# Mutating a minibinder against Cas4

The target is the bacterial CRISPR-associated exonuclease Cas4.

Target sequence: MTDDPADNLLMISALQHYAFCPRQCALIHVEQTWAESGRTAEGRIMHEHVHDEGRESRNDIRIERGVPLRSLRLGLIGKADVVEFHRQVDGSWLPFPVEYKRGKPKADDCDKVQLCAQAICLEEMLDAAIPEGALFYGQTRRRLDVVFDEALRRKTEETARCAQELIASGRTPPPVYAKRCESCSLMAECLPKTIQKRRSVKGYLARVLGSEES

Starting binder sequence: MREQLESYLDRLRSFGLSEEALEEFREEFEESLEEFANSDEDPDDIKFALFMLYMYFINNGEPR

Co-folded model of the target and the binder:
């Protein structure tokens, strides 16, 4: 019996979802709450705009779009929007992945985890070390350079493991309201304020309607 | 280039590509190299094109 990790490949986007919120990841990848409605336009429009402006004539750089990615070690599959291949002194090509996001920079590391996962895939595919890449945020038109240091790599690998385990478990974590929920596309489906309030409503009703608590 | 072809085949094998897919890659690599040898293309562009062939095979080389 083979334990071939290629049979259980997880989309790199699931890591970004897990790093943002494990419940969001489960709602998308276990419950399949919005997969059909949310995936149609996200990268396509931004990809076209950036490529129209980013074409340069340079002998030492090759730019490729929609580069397929795989990691057997982490069980990942996906695509990089853009990879710059920089010719090295020894004639090899070092990848520099660029991920295009529609919105604006987030306070957490979820986009950096996604980008780092892309780099780890490329490293495994090419037997190379890839020290950095970039995020491009379309709403603000800002480029953020990202160094793939040990801390980010550990977080990315842990996120991949945890996302795989969560999805395999078939369980959806309960909602925990936090400020990041205000930017979550699934807030209406998740109901983090309503469900969390139910856990405290018994105490609230006891305090307000008929019980003396302090 | 022969050393590079063998290096690519070793890496494709480690990613679990079937022997049929490895033979397809070898054939495509050798045919492409032969076609490019008869062209005026920049050697660096040829090398990059063969590198990209490898990249696509490592991800798409064996649909099951």
């Amino acid at each position: 019996m083979t334990d071939d990790p290629a049979d259980n490949l997880l989309m790199i986007s699931a890591l970004q979802h897990y790093a943002f919120c494990p419940r969001q990841c489960a709602l998308i990848h276990v419950e399949q709450t919005w997969a059909e409605s949310g995936r149609t336009a996200e990268g396509r429009i931004m990809h076209e705009h950036v490529h129209d402006e980013g074409r340069e004539s340079r002998n030492d750089i090759r730019i490729e779009r929609g580069v397929p990615l795989r990691s057997l070690r982490l069980g990942l599959i996906g695509k990089a929007d853009v990879v710059e291949f920089h010719r090295q002194v020894d004639g090899s090509w070092l990848p520099f992945p660029v991920e295009y996001k529609r919105g604006k920079p987030k306070a957490d590391d979820c986009d950096k985890v996604q980008l780092c996962a892309q780099a780890i895939c490329l490293e495994e595919m090419l037997d190379a070390a890839i020290p950095e890449g970039a995020l491009f945020y379309g709403q603000t038109r800002r480029r953020l350079d990202v160094v793939f240091d040990e801390a980010l790599r550990r977080k990315t690998e842990e996120t991949a493991r945890c996302a795989q385990e969560l999805i395999a478990s078939g369980r959806t974590p309960p909602p925990v309201y936090a400020k990041r929920c205000e930017s979550c596309s699934l807030m209406a489906e998740c109901l983090p304020k309503t469900i969390q309030k139910r856990r405290s409503v018994k105490g609230y009703l006891a305090r307000v309607l008929g019980s003396e608590e302090s | 280039m022969r050393e590079q072809l063998e290096s690519y085949l070793d890496r494709l094998r480690s990613f679990g590509l079937s022997e049929e897919a490895l033979e397809e890659f070898r054939e495509e690599f050798e045919e492409s190299l032969e076609e490019f040898a008869n062209s005026d293309e920049d050697p660096d562009d040829i090398k990059f094109a063969l590198f990209m062939l490898y990249m696509y095979f490592i991800n798409n080389g064996e649909p099951r």

Every structure here is a computed model, and every binding outcome is a prediction rather than a measurement.

## R11K and F48Q

Q: Binder R11 hydrogen-bonds to the backbone of target E124, while binder F48 rests against target R62, E64, F85 and W93. Before R11K and F48Q go on an order sheet, do they hurt binding?

A: Yes, predicted binding suffers badly, and the starting sequence remains the working design. The mutant has no reliable placement. Polar glutamine may be a poor partner for the target's aromatic rings, though R11K could contribute.

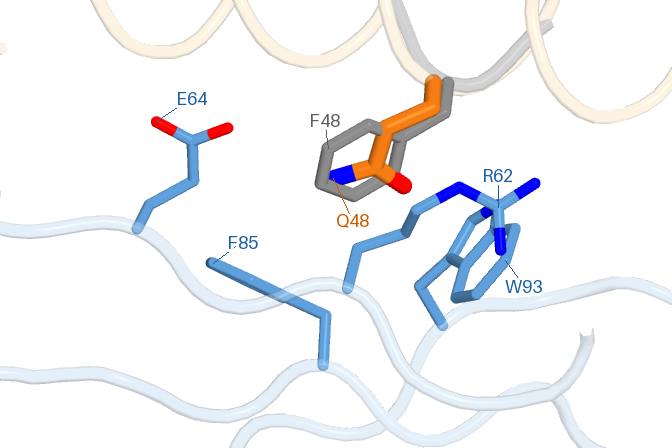
F48Q overlaid on the earlier pose, with the old side chain gray, the new one orange, and target R62, E64, F85 and W93 blue. Here and below, any dashes link polar atoms that lie close in one sampled model; the discussion ignores those that don't recur across predictions.

## S14R and N59F

Q: Binder S14 grazes target L72, and binder N59 leans on target P68. Could S14R with N59F give a tighter hold?

A: Yes, a much tighter predicted hold, and both mutations carry forward. R14 forms a salt bridge with target D127. F59 spreads across target P68, L69, R70 and I77, its backbone hydrogen-bonding to R70. Charge pairing and extra buried surface could both help.

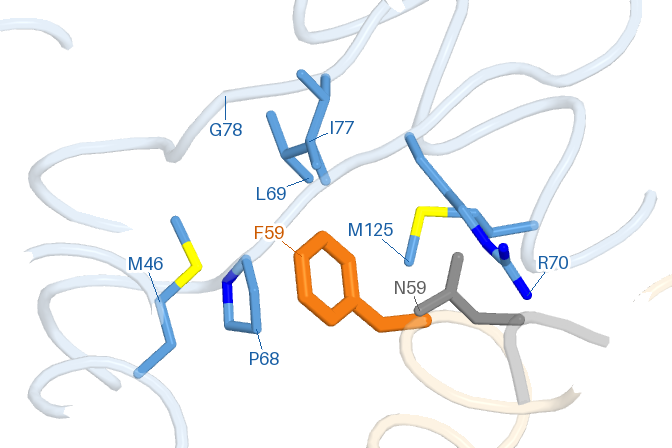
N59F beside target P68, L69, R70 and I77.

## Y56I, I58Y and N60W

Q: Binder Y56 has no lasting contact, I58 meets target R70 and M125, and binder N60 brushes R70. Suppose Y56I, I58Y and N60W were present: would this be a poorer binder?

A: Yes, a far poorer one is predicted. I56 reaches target H47, Y58 keeps the old contacts, and W60 meets target E42 and G43. However, binder R14 loses its salt bridge and binder G61 its hydrogen bond to target R70, so the new contacts may come at the expense of better ones.

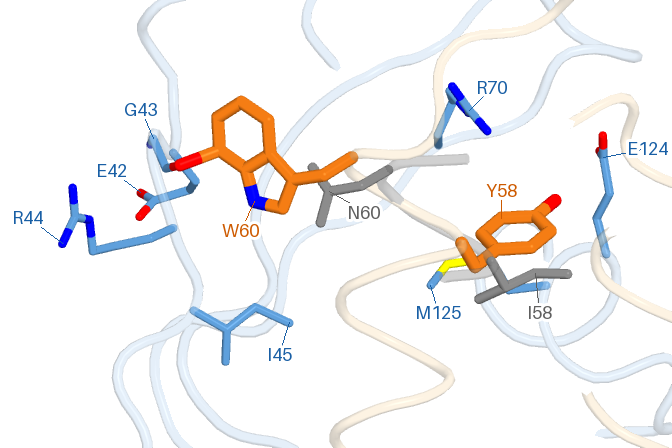
I58Y and N60W near target E42, G43, R70 and M125.

## F48Q and G61E

Q: Binder F48 covers the target patch around F85 and W93, and the backbone of binder G61 hydrogen-bonds to target R70. What is the verdict on F48Q with G61E: help, hindrance or neither?

A: A large predicted hindrance, with no dependable pose to inspect. F48Q is again a suspect, but replacing a flexible loop glycine could also be costly.

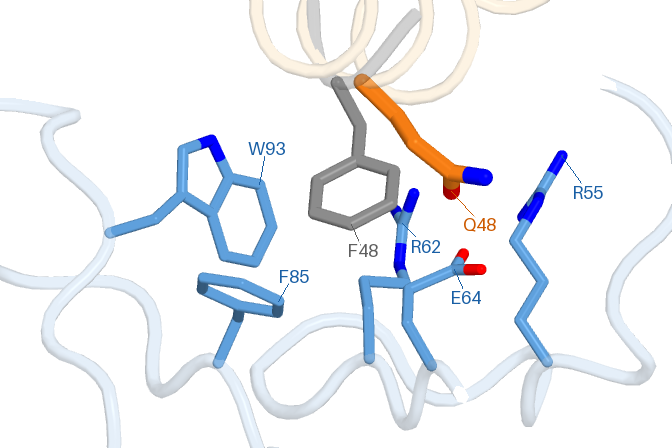
F48Q overlaid on the earlier pose, near target R62, E64, F85 and W93.

## F15I and D45H

Q: Binder F15, in helix 1, touches target R70, L72, E124 and M125. Binder D45, in helix 3, forms a salt bridge with target R62. Do F15I and D45H hurt binding?

A: Yes, predicted binding drops sharply, and the model cannot place the binder with confidence. Histidine lacks aspartate's negative charge, so a lost salt bridge is one plausible cause.

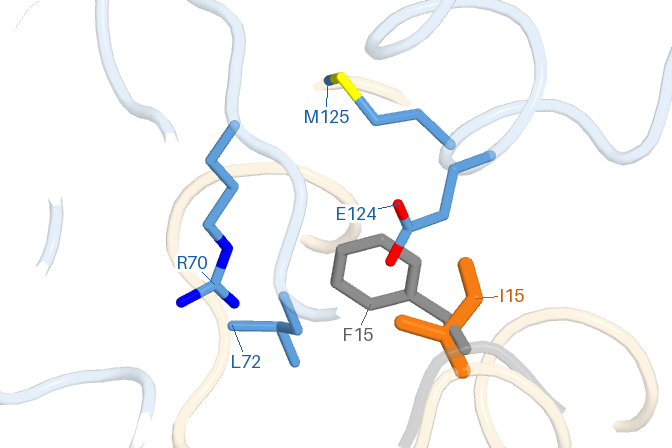
F15I overlaid on the earlier pose, near target R70, L72, E124 and M125.

## F15I

Q: Binder F15 still lies against target R70, L72, E124 and M125. Could F15I alone tighten the hold?

A: Yes, the modelled hold is tighter, and F15I joins the working design. I15 only skims target M125, so its own contacts don't explain the gain, although binder R11 picks up hydrogen bonds to the backbone of target E124 and M125. This points to D45H, alone or in combination, as the previous mutant's problem.

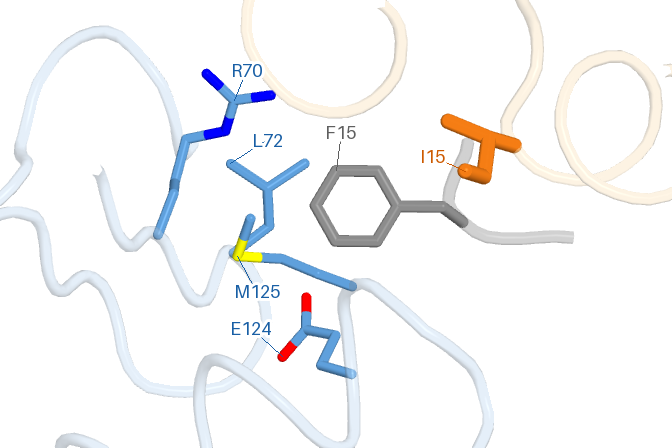
F15I beside target R70, L72, E124 and M125.

## F48A and F59W

Q: Binder F48 sits against target F85 and W93, and binder F59 spans target P68, L69, R70 and I77. With F48A and F59W, would the binder be poorer?

A: Yes, much poorer in the prediction, with no trustworthy pose. Alanine probably leaves the aromatic patch uncovered, and tryptophan may crowd its site, but the effects cannot be separated.

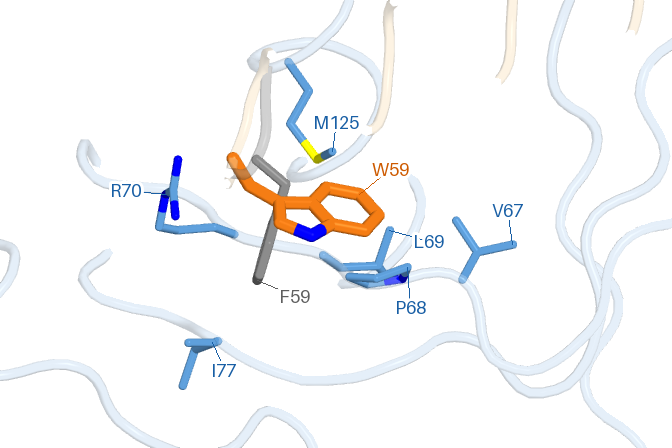
F59W overlaid on the earlier pose, near target P68, L69, R70 and I77.

## K47F, F48Y and F59D

Q: Binder K47 grazes target W93, which binder F48 contacts fully, and binder F59 covers the target surface around P68. Are K47F, F48Y and F59D a help, a hindrance or neither?

A: A severe predicted hindrance. No convincing complex emerges, so contacts offer no explanation. Putting a short, charged aspartate on a largely nonpolar surface is one possible cost.

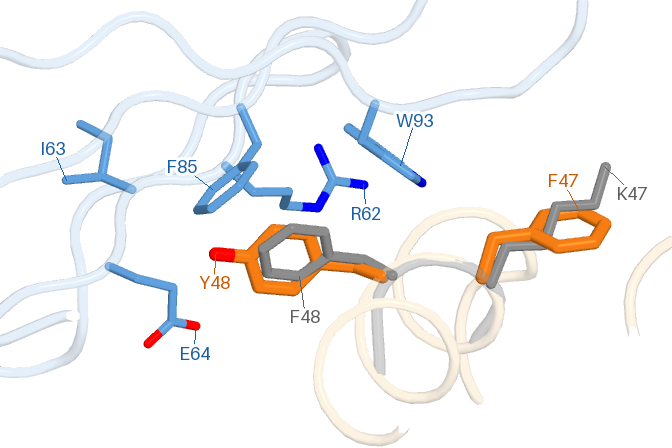
F48Y and K47F overlaid on the earlier pose, near target R62, E64, F85 and W93.

## I15F, F48D and I58W

Q: Binder I15 skims target M125, binder I58 rests on it, and binder F48 contacts target R62, E64, F85 and W93. Before anyone orders I15F, F48D and I58W, do they hurt binding?

A: Yes, computed binding suffers greatly, and the pose is uncertain. D48 would remove the ring and bring a negative charge near target E64, a likely mismatch, though the other mutations may contribute.

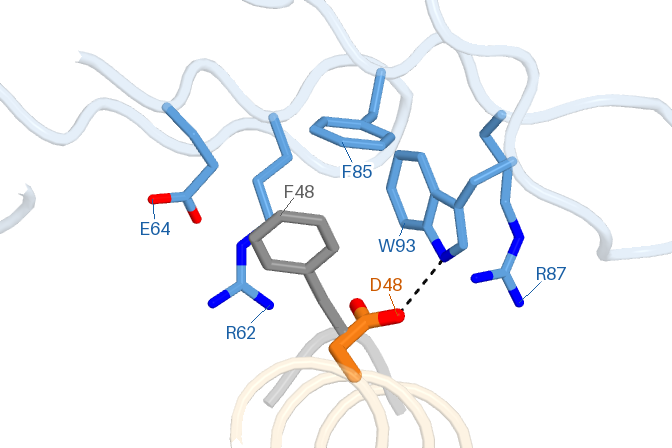
F48D with target R62, E64, F85, R87 and W93.

## I15F, D44S and F51M

Q: Binder I15 hardly reaches target M125, binder D44 pairs with target R87, and binder F51 touches target F85, W93 and L126. Could I15F, D44S and F51M strengthen the hold?

A: Yes, a tighter hold is predicted, and all three carry forward. The restored F15 meets target R70, L72 and M125, while M51 keeps F85 and L126. S44 nestles against target G91 and hydrogen-bonds to R87 and, through its backbone, W93. Binder D42 takes over the R87 salt bridge. A smaller residue at 44 may let the helix settle closer, but no mutation earns sole credit.

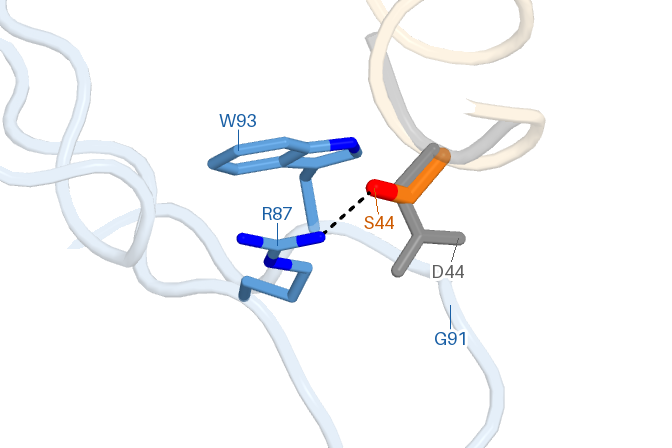
D44S near target R87, G91 and W93, with the old binder overlaid on the new pose.

## F36M and Y56F

Q: Neither binder F36, in helix 2, nor Y56, in helix 3, touches the target consistently. Suppose F36M and Y56F were present: would the binder be poorer?

A: No, it is predicted to be about as good, and the working design stays. Neither new side chain makes a lasting contact, which probably explains why little changes.

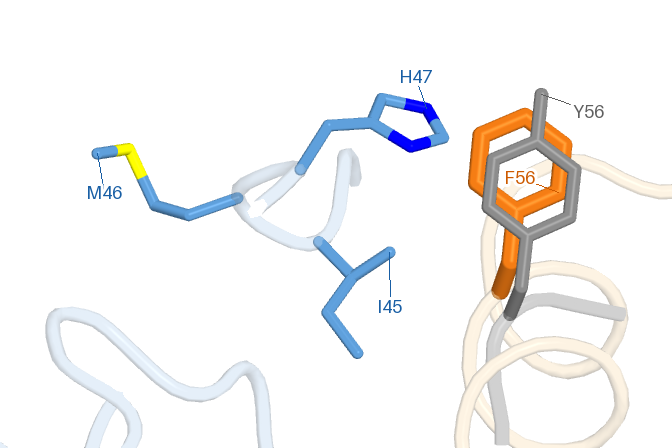
Y56F with target I45, M46 and H47.

## S44W, F48N and N60V

Q: Binder S44 hydrogen-bonds to target R87 and W93, binder F48 fills the neighbouring patch, and binder N60 has no regular partner. What is the verdict on S44W, F48N and N60V?

A: A major predicted hindrance, and the binder shifts position. W44 packs without serine's hydrogen bonds, and V60 stays unengaged. N48 hydrogen-bonds to target E64 and touches W93 but loses R62 and F85. Added bulk at 44 and the missing ring at 48 may both unseat the helix.

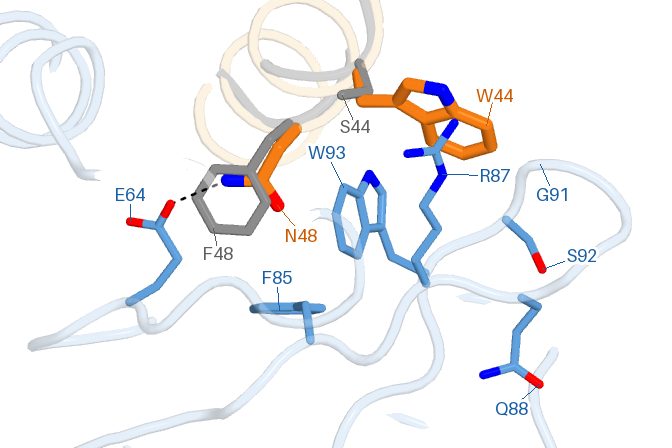
S44W and F48N near target E64, F85, R87 and W93, with the old binder overlaid on the new pose.

## R14K and F59Y

Q: Binder R14 now only brushes target L72, while binder F59 contacts target P68, L69, R70 and M125. Do R14K and F59Y hurt binding?

A: Yes, predicted binding suffers. K14 remains peripheral. Y59 keeps P68 but trades the other contacts for target I77, G78 and K79, suggesting that its hydroxyl steers the ring into a less useful position.

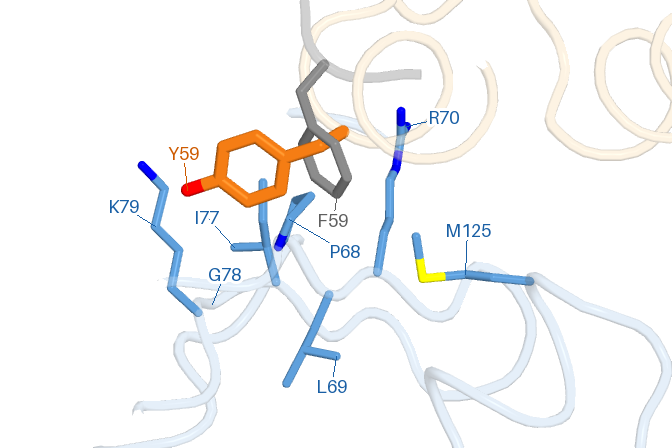
F59Y among target P68, L69, R70, I77, G78, K79 and M125.

## A37E, D45E and F59M

Q: Binder A37 makes no lasting contact, D45 pairs with target R62, and binder F59 lies across target P68, L69, R70 and M125. Could A37E, D45E and F59M give a tighter hold?

A: No, the predicted hold is looser. E37 stays off the interface and E45 preserves the salt bridge. M59 touches only target P68 and I77, so reduced packing there is a plausible cause.

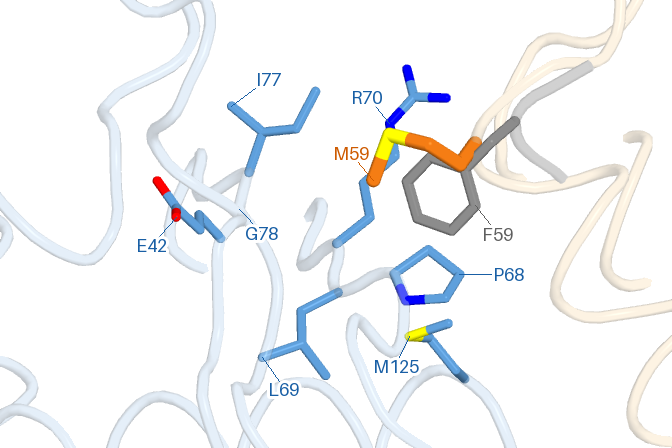
F59M near target P68, L69, R70, I77 and M125.

## F15Q, F48Y and I58A

Q: Binder F15 contacts target R70, L72 and M125, binder I58 also meets M125, and binder F48 occupies the aromatic patch. Would F15Q, F48Y and I58A make a poorer binder?

A: Yes, a poorer one in the model. Y48 keeps phenylalanine's contacts and adds a hydrogen bond to target E64. Q15 merely grazes R70 and L72, while A58 loses M125 and gains a backbone hydrogen bond to R70. Thinner packing at 15 and 58 together may be responsible.

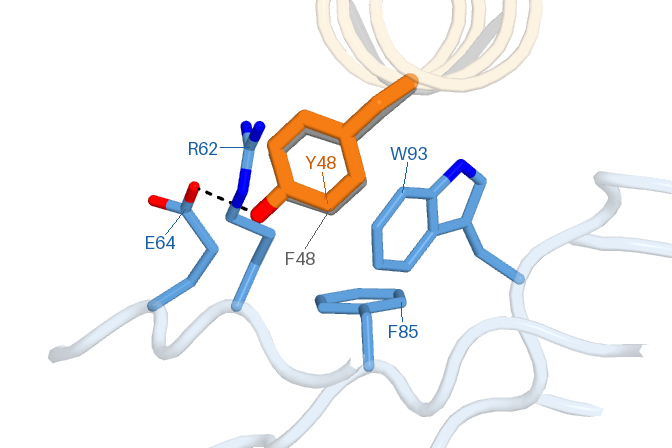
F48Y beside target R62, E64, F85 and W93.

## F15Y, K47Q and Y56L

Q: Binder F15 touches target R70, L72 and M125, binder K47 hydrogen-bonds to the backbone of target D90, and binder Y56 has no stable partner. Do F15Y, K47Q and Y56L help, hinder or neither?

A: They are a large predicted hindrance. Y15 hydrogen-bonds to R70 and swaps M125 for target E124, Q47 loses D90, and L56 remains unengaged. Binder R11 also loses its bond to M125, and binder D42 its salt bridge. These scattered losses may add up.

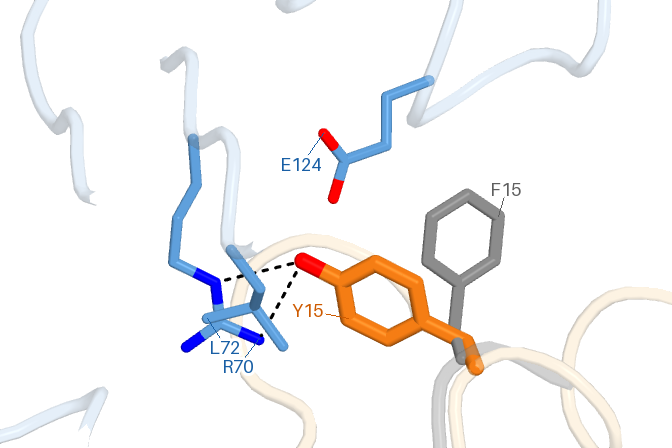
F15Y near target R70, L72 and E124, with the old binder overlaid on the new pose.

## R11I and F59E

Q: Binder R11 hydrogen-bonds to the backbone of target M125 and L126, and binder F59 covers target P68, L69, R70 and M125. Before R11I and F59E are ordered, do they hurt binding?

A: No, the predicted effect is essentially neutral, and the working design stays. I11 rests on M125, E59 keeps P68 and forms a salt bridge with target K79, and binder R14 pairs with target D127. The new charge pairs may offset the lost packing and hydrogen bonds.

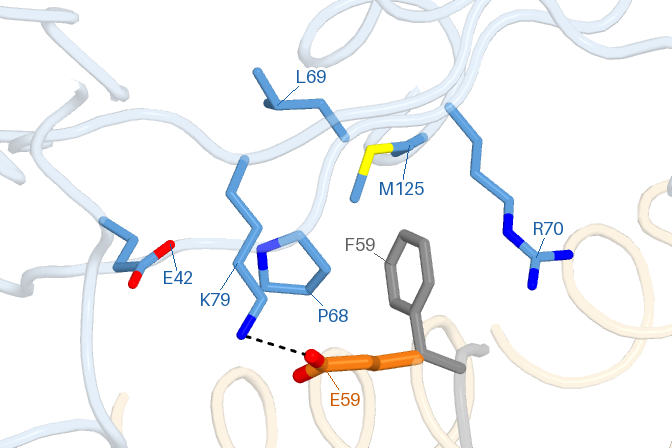
F59E near target P68, L69, R70, K79 and M125.

## The resulting design: S14R, D44S, F51M and N59F

The best design is predicted to bind far better than the start, with a confidently modelled interface.

Final sequence: MREQLESYLDRLRRFGLSEEALEEFREEFEESLEEFANSDEDPSDIKFALMMLYMYFIFNGEPR

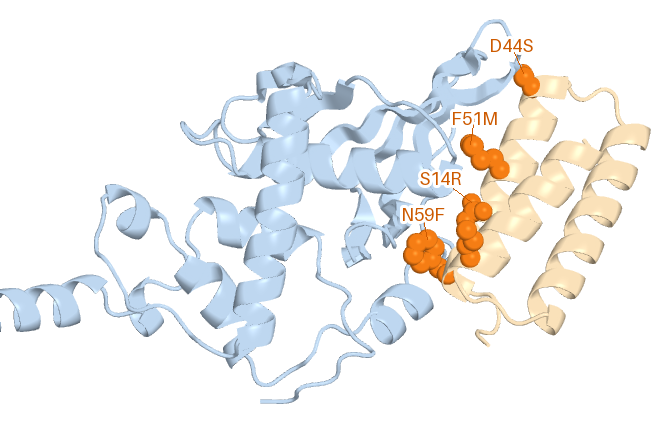
The whole final complex, with the target pale blue, the binder pale orange, and side chains that differ from the start as orange spheres.

## What Cas4 wants from a binder

The predictions favor a nonpolar face on binder helix 3, with phenylalanine at 48 against target R62, E64, F85 and W93. Every mutant that replaces it fares worse, although each carries other mutations too. Binder M51, M52, Y54, M55 and I58 extend that face across target F85, M125 and L126. At binder position 59, phenylalanine suits the surface around target P68, while glutamate reaching target K79 is comparable when paired with R11I.

Around this core, the predictions favor polar partners: an acidic side chain at binder 45 for target R62, binder D42 and a small S44 for target R87, and binder K47 for the backbone of target D90. On helix 1, binder R11 bonds to the target backbone but appears replaceable, and position 15 accepts phenylalanine or isoleucine, depending on context.

The predictions argue against small or polar replacements at binder 48 and histidine at 45. More tentatively, they disfavor tryptophan at 44, polar groups at 15, and tyrosine, methionine, tryptophan or aspartate at 59, all seen only alongside other mutations.